An arginine on a helix of this LuxR family transcriptional regulator from Roseobacteraceae lay at the centre of the binding site, surrounded by aromatic and acidic side chains from an antibody Fv. The structures and binding effects described here were predicted by computer, and none was measured in a laboratory.

Target sequence: MPARSIALVIDAATETLGPVLTALEENGMTVLIAVRPWRDGENESELVEEFGLTQREAEVLVWLSRGKTNRDIADILELSARTVNKHLETVFQKMGADDRTSAAVMADRVLQPLSQ

Starting Fv: VH: DVQLQESGPSLVKPSQTLSLTCSVTGDSITSNDWSWIRKFPGNRLEYMGYVLKDGDIYYNPSLKSRISITRDTSKNQYYLDLNSVTTEDTATYYCANDSDFYWGQGTLVTVSA VL: DIVLTQSPATLSVTPGNSVSLSCRASQSVDDLLHWYQQKSHESPRLLIKYADILHSGIPSRFRGRGRGTRFRLSINSVETEDFGMYFCQQFFGSHDTFGGGTKLEIK

A model of the two together, with the target as the first chain:
């Protein structure tokens, strides 16, 4: 029986990926994973350096730049809504951003090369 | 169900410290954010401050020199201390859960000589 | 401080008619705005969260809309139980503020 290989390029939570990988391997597939798994630290570290953010502030800003609402961000990061609001207030001050749209554009500009 | 109950004195003299307790049942105080709000005569509401589930605290800047919010996780309570009160601090004081929007029934505190 | 201006201060309505209440912010608060109802001698009751999400147990005749600096609370076919005070609250950043309220009263 010829070997079968599949390459996955995904940006998903590890717990979601695990069951999929197990199922593929149990069906006799050789699994090849693209080099770019989710790497929270790489995106956040660029924002930390550019805008003088803390790690947590940068995490919040990454999701904001992806179009998530404050409510969504709180759910994603398992933070209280107030914690997210407090972080974004500080993020806007540190970035010199006037509003959410400005902050998202400024963050996206910094992150553009990484998405390649 | 989460329930909140304010307790403390209903009368406080000027220049003293107003101390209130919020007793929380039905949830752990470390699982949510908890706030103090007051309503003045004339229906004006003022947000006084909150303690986050991680323990971080925020105070309304207009009160920052006089206010203290603390919690005791072993008793599942959080507290408001407001120093150097005047008659202008007369209000109904509420404790509230910010995540699920439960409010206590409120306690009227009168500051009078 | 972010100032919330509610208008009108008092709104008189005959039961069965519809009304719209205004809340205007001095700067953008995104969708980070709640609407509360408070009747005499009661604690505030959340109606609408995040500008347009109806809170559990609130009748569907209540509807919120808005984003940024302009927000409205609509009550379709006002019932006698709806009379009382209405407040908007913003929670943008770390310093919450309330509007001055709108009193909804029987005409």
């Amino acid at each position: 029986m010829p070997a079968r290989s599949i390459a996955l390029v995904i940006d998903a939570a590890t717990e979601t990926l695990g069951p999929v990988l197990t199922a593929l391997e149990e069906n006799g597939m050789t699994v090849l994973i693209a080099v770019r798994p989710w790497r929270d630290g790489e995106n956040e570290s660029e924002l930390v350096e550019e805008f003088g953010l803390t790690q947590r502030e940068a995490e919040v800003l990454v999701w904001l730049s992806r179009g998530k609402t404050n409510r969504d961000i709180a759910d994603i990061l398992e933070l209280s809504a107030r914690t997210v609001n407090k972080h974004l207030e500080t993020v806007f001050q540190k970035m010199g951003a006037d509003d959410r749209t400005s902050a998202a554009v400024m963050a996206d500009r910094v992150l553009q090369p990484l998405s390649q | 169900d989460v329930q909140l109950q304010e307790s403390g004195p209903s009368l406080v003299k000027p220049s003293q410290t107003l101390s209130l307790t919020c007793s929380v049942t039905g949830d752990s105080i470390t699982s949510n954010d908890w706030s103090w709000i007051r309503k003045f005569p004339g229906n004006r509401l003022e947000y006084m401050g909150y303690v986050l589930k991680d323990g971080d605290i925020y105070y309304n800047p207009s009160l920052k020199s006089r206010i203290s919010i603390t919690r005791d996780t072993s008793k599942n309570q959080y507290y408001l201390d407001l120093n150097s009160v005047t008659t202008e601090d007369t209000a109904t004081y509420y404790c509230a859960n910010d995540s699920d929007f439960y409010w206590g029934q409120g306690t009227l505190v009168t500051v009078s000589a | 401080d972010i100032v919330l201006t509610q208008s009108p201060a008092t709104l008189s309505v005959t039961p069965g008619n519809s009304v719209s209440l205004s809340c205007r912010a001095s700067q953008s608060v995104d969708d980070l705005l709640h609407w509360y109802q408070q009747k005499s001698h009661e604690s505030p009751r959340l109606l609408i969260k995040y500008a347009d999400i109806l809170h559990s147990g609130i009748p569907s005749r209540f509807r919120g809309r808005g984003r940024g600096t302009r927000f409205r609370l609509s009550i379709n076919s006002v019932e006698t139980e709806d009379f009382g005070m209405y407040f908007c609250q913003q929670f943008f950043g770390s310093h919450d503020t309330f509007g001055g309220g709108t009193k909804l009263e029987i005409k």

Numbering is sequential along each chain, and antibody residues are marked VH or VL. The central arginine, target R82, formed salt bridges with VH D98 and VL D96 and lay against VH Y47, Y50 and L52. Each mutant was built on the best design so far, called the reference, and compared with it.

Once VL D96A was made in CDR-L3, the predicted interaction with the target was undermined. The aspartate had paired with target R82, whereas the alanine mutant could not be placed reliably on the target. A methyl group cannot balance an arginine's charge, which probably explains the loss.

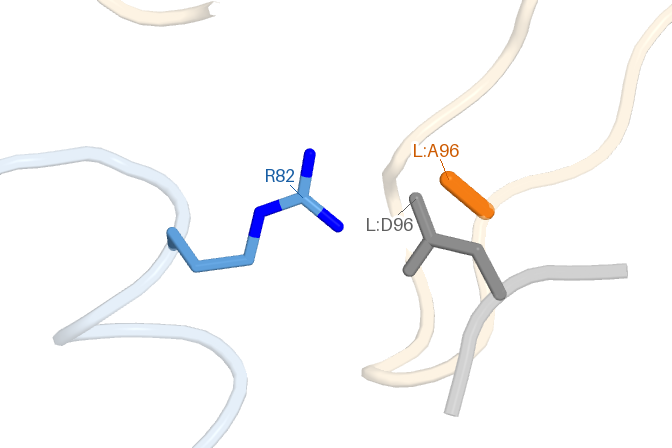
VL D96A beside target R82, with the old side chain in gray, the new one in orange and target residues in blue. Throughout, dashed lines are the polar contacts of just the one model drawn; the description keeps to bonds found in a majority of the models.

VH D33A, in CDR-H1, was evaluated for its effect on binding, and the computed call was unfavorable. The aspartate had hydrogen-bonded to S80 in a target loop. With alanine the binding mode became uncertain, suggesting that this polar contact helped to position the antibody.

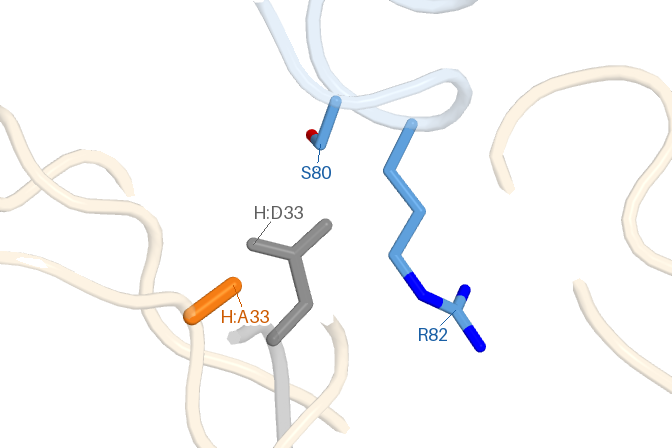
VH D33A with target S80 and R82.

In the computational screen, VL S94I was predicted to leave binding about unchanged. The CDR-L3 serine had hydrogen-bonded to target E89 through backbone and side chain, while isoleucine rested against target K86 and E89. Elsewhere, VL D31 gained a salt bridge to target R71 and VL D30 lost its bridge to target R100. The gains and losses apparently cancelled, and the swap was not kept.

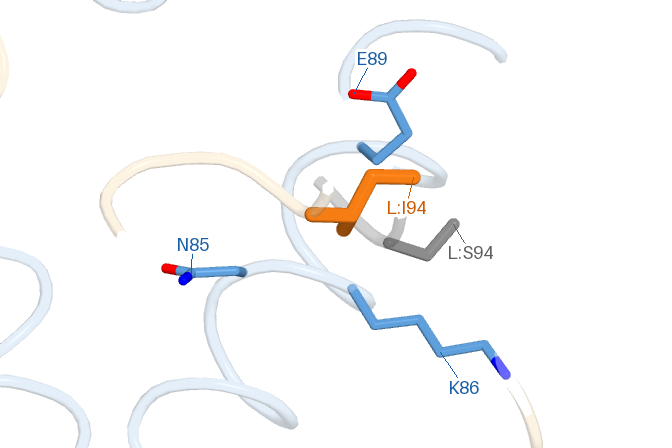
VL S94I with target N85, K86 and E89.

With VL S94D, the modelled interaction was weakened. In place of the serine's hydrogen bonds to target E89, no dependable complex emerged. Aspartate would put a negative charge beside a glutamate, so repulsion was a likely cause.

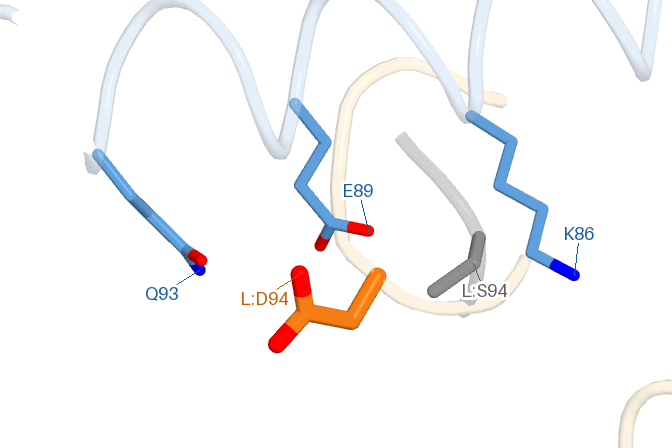
VL S94D laid onto the earlier design's pose, with target K86, E89 and Q93.

The computed call on VL D30S, in CDR-L1, was unfavorable. The aspartate had formed a salt bridge with target R100, and the serine mutant had no trustworthy placement. Short and uncharged, serine may have been unable to replace that contact with another.

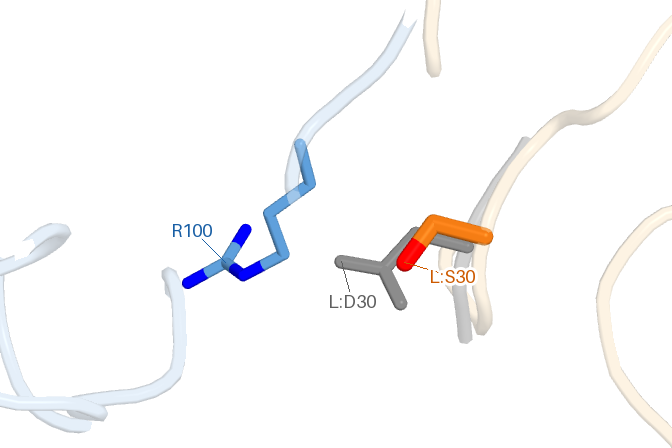
VL D30S laid onto the earlier design's pose, with target R100.

VH D98G, in CDR-H3, was predicted to make little difference to binding. The aspartate had lain against target R82 and paired with its charge. Glycine offered a backbone hydrogen bond to the same arginine instead, and VL I53 came to rest on target R71. These contacts may have compensated for the missing salt bridge, but the starting design remained the reference.

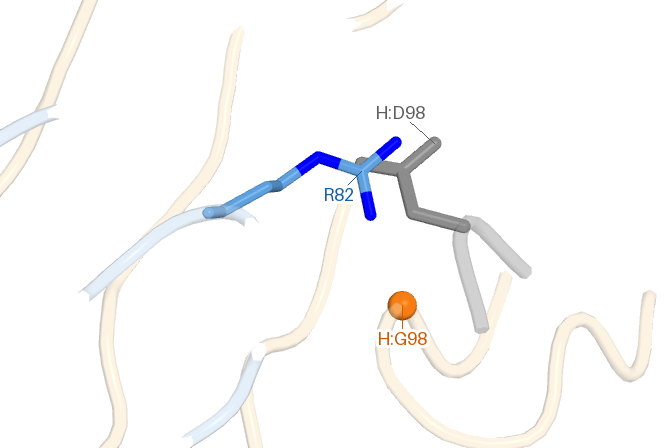
VH D98G with target R82.

Once VH I57T + VL D30Q + VL S94I were made, the predicted interaction was strengthened, and this mutant became the reference. In CDR-H2, VH I57 had only grazed target K86, whereas threonine made a backbone hydrogen bond to it. VL Q30 gave up the salt bridge to target R100, but lay on target T69 and hydrogen-bonded to the backbone of target N70, a reach that serine might have lacked. VL I94 replaced hydrogen bonding to target E89 with packing.

Nearby, VL D31 paired with target R71, and VL F91 and F92 settled on target A81 and N70, respectively. VL S94I alone had been neutral, which pointed to the other swaps or to the combination, but no single swap could be credited.

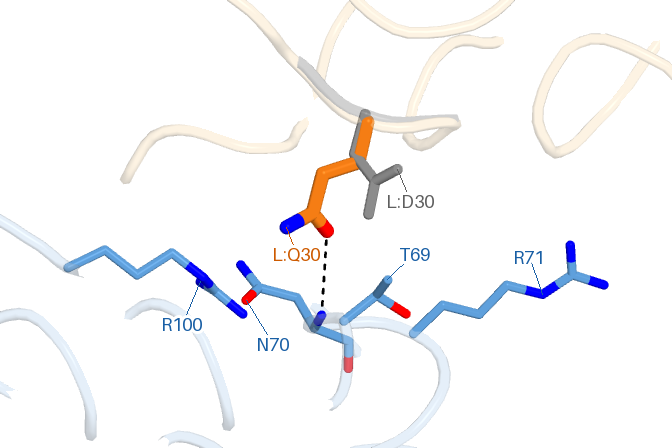
VL D30Q with target T69, N70, R71 and R100, the old binder laid onto the new pose.

VL L32D, in CDR-L1, was evaluated next, and the computed call was favorable. Leucine had packed against target N70, while aspartate only brushed N70 and R71, so direct contacts did not explain the gain. An acid may simply have suited this polar, positively charged patch better than a hydrocarbon. The swap was carried forward.

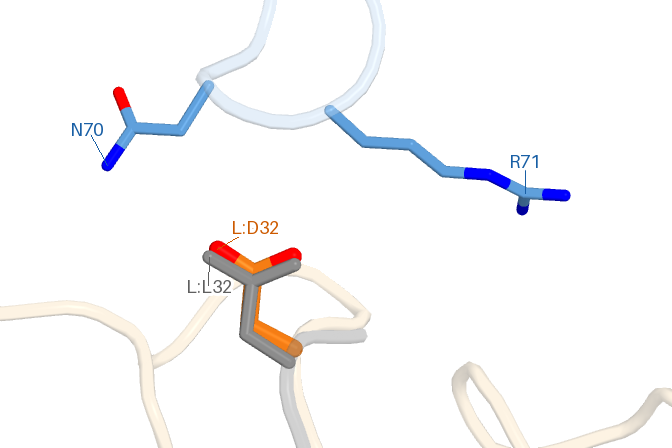
VL L32D with target N70 and R71.

In the screen, VH Y50D + VL Q30E + VL Y50H was predicted to weaken binding greatly. The VH tyrosine had lain against target R82, the VL tyrosine against target R71, and the glutamine against target T69 and the N70 backbone. The mutant yielded no credible complex. Glutamate cannot donate a hydrogen bond as glutamine does, and both tyrosine replacements offered less packing surface, but the blame could not be divided among the swaps.

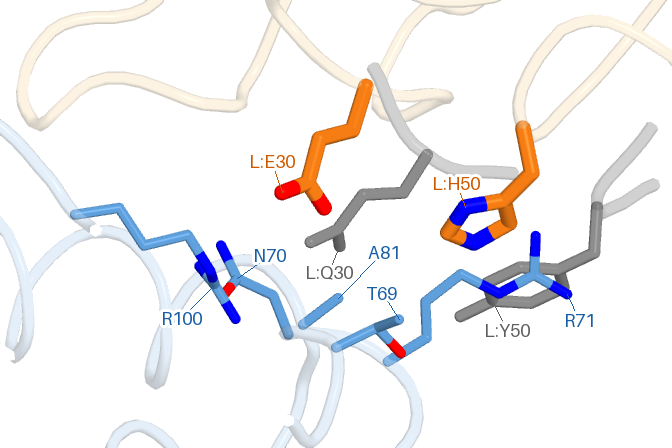
VL Q30E + VL Y50H with target T69, N70, R71, A81 and R100.

With VL G93K in CDR-L3, the modelled interaction stayed much as in the reference. Glycine had made a backbone hydrogen bond to target N85, which lysine scarcely touched. VL I94 gained packing on target K86 as VH D56 lost it. The long side chain seemed to be tolerated without adding anything, and it was not adopted.

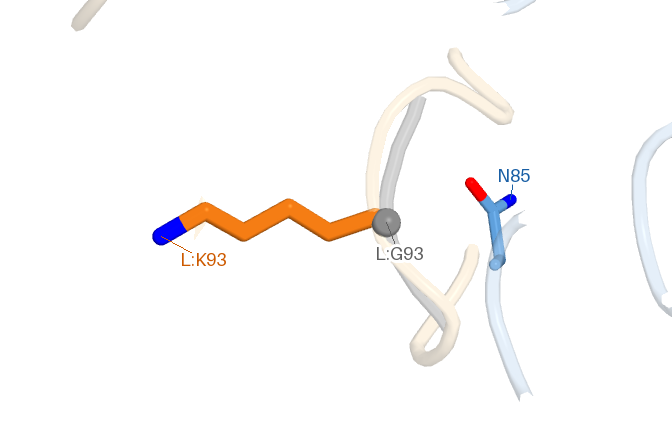
VL G93K with target N85.

The computed call on VH Y50P, in CDR-H2, was strongly favorable, making this mutant the reference. Proline packed against target R82 as tyrosine had. The main difference lay nearby, where VH Y58 now hydrogen-bonded to R82 and lay against it, although VH D56 lost its packing on target K86. The compact proline may have made room for VH Y58 or altered the local backbone. A swap can therefore matter through its neighbours even when its own contact partner stays the same.

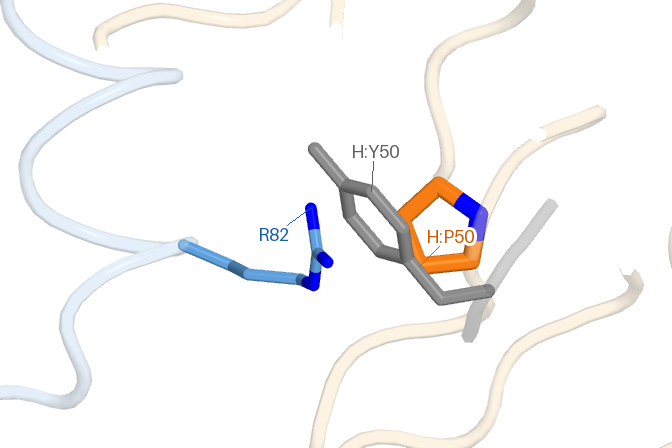
VH Y50P with target R82.

VL D31R, in CDR-L1, was predicted to weaken binding greatly. Aspartate had formed a salt bridge with target R71, whereas arginine made no lasting contact with the target. Reversing the charge probably turned attraction into repulsion.

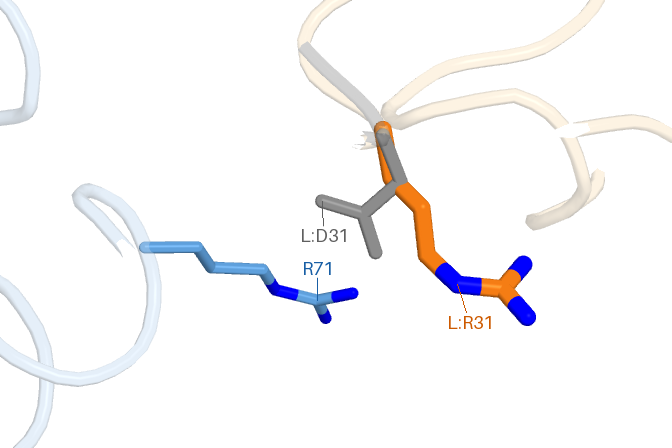
VL D31R with target R71.

Once VH D98Y + VL D31N + VL I94F were made, the predicted interaction was severely undermined. The aspartates had paired with target R82 and R71, respectively, and the isoleucine had rested on target N85 and E89. The mutant's position on the target could not be established. Removing the acids while adding bulky rings may have cost both attraction and fit, though none of these swaps was tested alone.

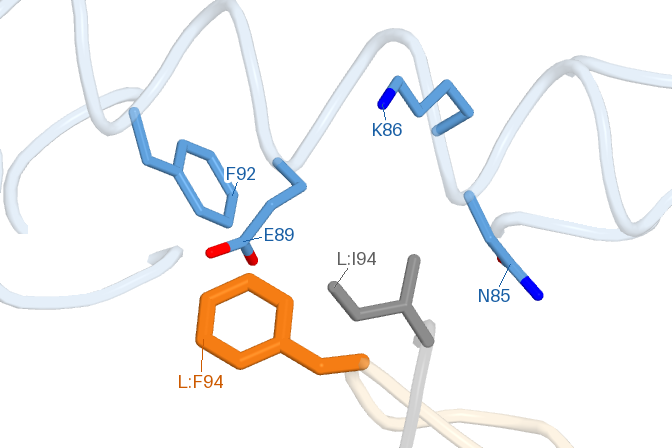
VL I94F laid onto the earlier design's pose, with target N85, K86, E89 and F92.

VH S35D + VH D98P + VL I53F was evaluated, and the computed call was unfavorable. VH position 35, previously at the fringe of target R82, gained a salt bridge to it, while proline at VH 98 lost the bridge and kept only packing. VL I53 had grazed target R71, but phenylalanine found no stable contact.

The surroundings shifted too. VH Y58 moved its hydrogen bond from target R82 to N85 and packed there, VL D32 paired with target R71, and VL Q30 let go of target T69 and N70. The new salt bridges apparently did not repay the disruption, for which no one swap could be blamed.

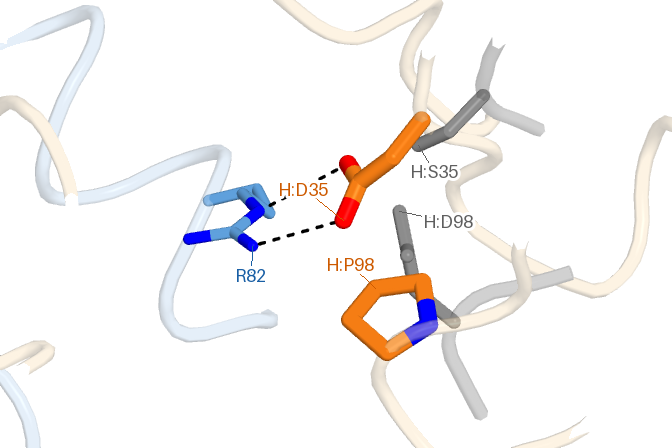
VH D98P + VH S35D with target R82.

In the screen, VL I94H was predicted to weaken binding. Isoleucine had covered target N85 and E89, whereas histidine packed only on E89, and the backbone hydrogen bond from VL G93 to target N85 disappeared. The flat, polar ring may have fitted less well and nudged CDR-L3 away from the helix.

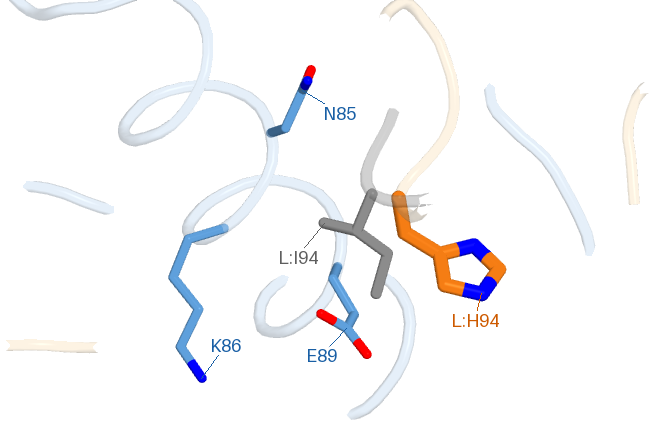
VL I94H with target N85, K86 and E89.

The best design overall was thus the mutant carrying VH Y50P + VH I57T + VL D30Q + VL L32D + VL S94I. It was predicted to bind far better than the starting Fv, with a confidently modelled interface.

Final Fv: VH: DVQLQESGPSLVKPSQTLSLTCSVTGDSITSNDWSWIRKFPGNRLEYMGPVLKDGDTYYNPSLKSRISITRDTSKNQYYLDLNSVTTEDTATYYCANDSDFYWGQGTLVTVSA VL: DIVLTQSPATLSVTPGNSVSLSCRASQSVQDDLHWYQQKSHESPRLLIKYADILHSGIPSRFRGRGRGTRFRLSINSVETEDFGMYFCQQFFGIHDTFGGGTKLEIK

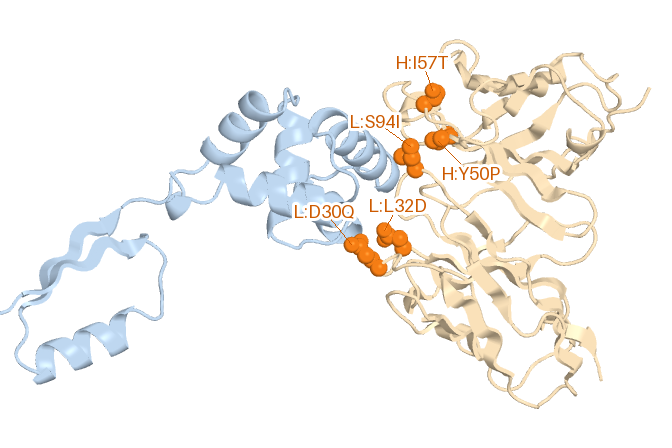
The whole final complex, with the target in pale blue, the binder in pale orange and side chains that differ from the start as orange spheres.

Above all, the predictions favored enclosing target R82, with an acid at VL 96, tyrosines at VH 47 and 58, and a compact proline at VH 50. Aspartate at VH 33 supplied a hydrogen bond to the neighbouring target S80. The acid at VH 98 seemed more dispensable, since glycine was tolerated there.

Around target T69, N70 and R71, the predictions favored acids at VL 31 and 32, and the best design also had a glutamine at VL 30 to reach the target backbone and a tyrosine at VL 50 to lie on R71. Along the target helix bearing N85, K86 and E89, it used backbone hydrogen bonds from VL F91, VL G93 and VH T57, a salt bridge from VH D56, and isoleucine at VL 94, where serine had done about as well. The changes to avoid, by these predictions, were alanine at VH 33 or VL 96, serine at VL 30, a positive charge facing target R71, and aspartate or histidine at VL 94 beside target E89.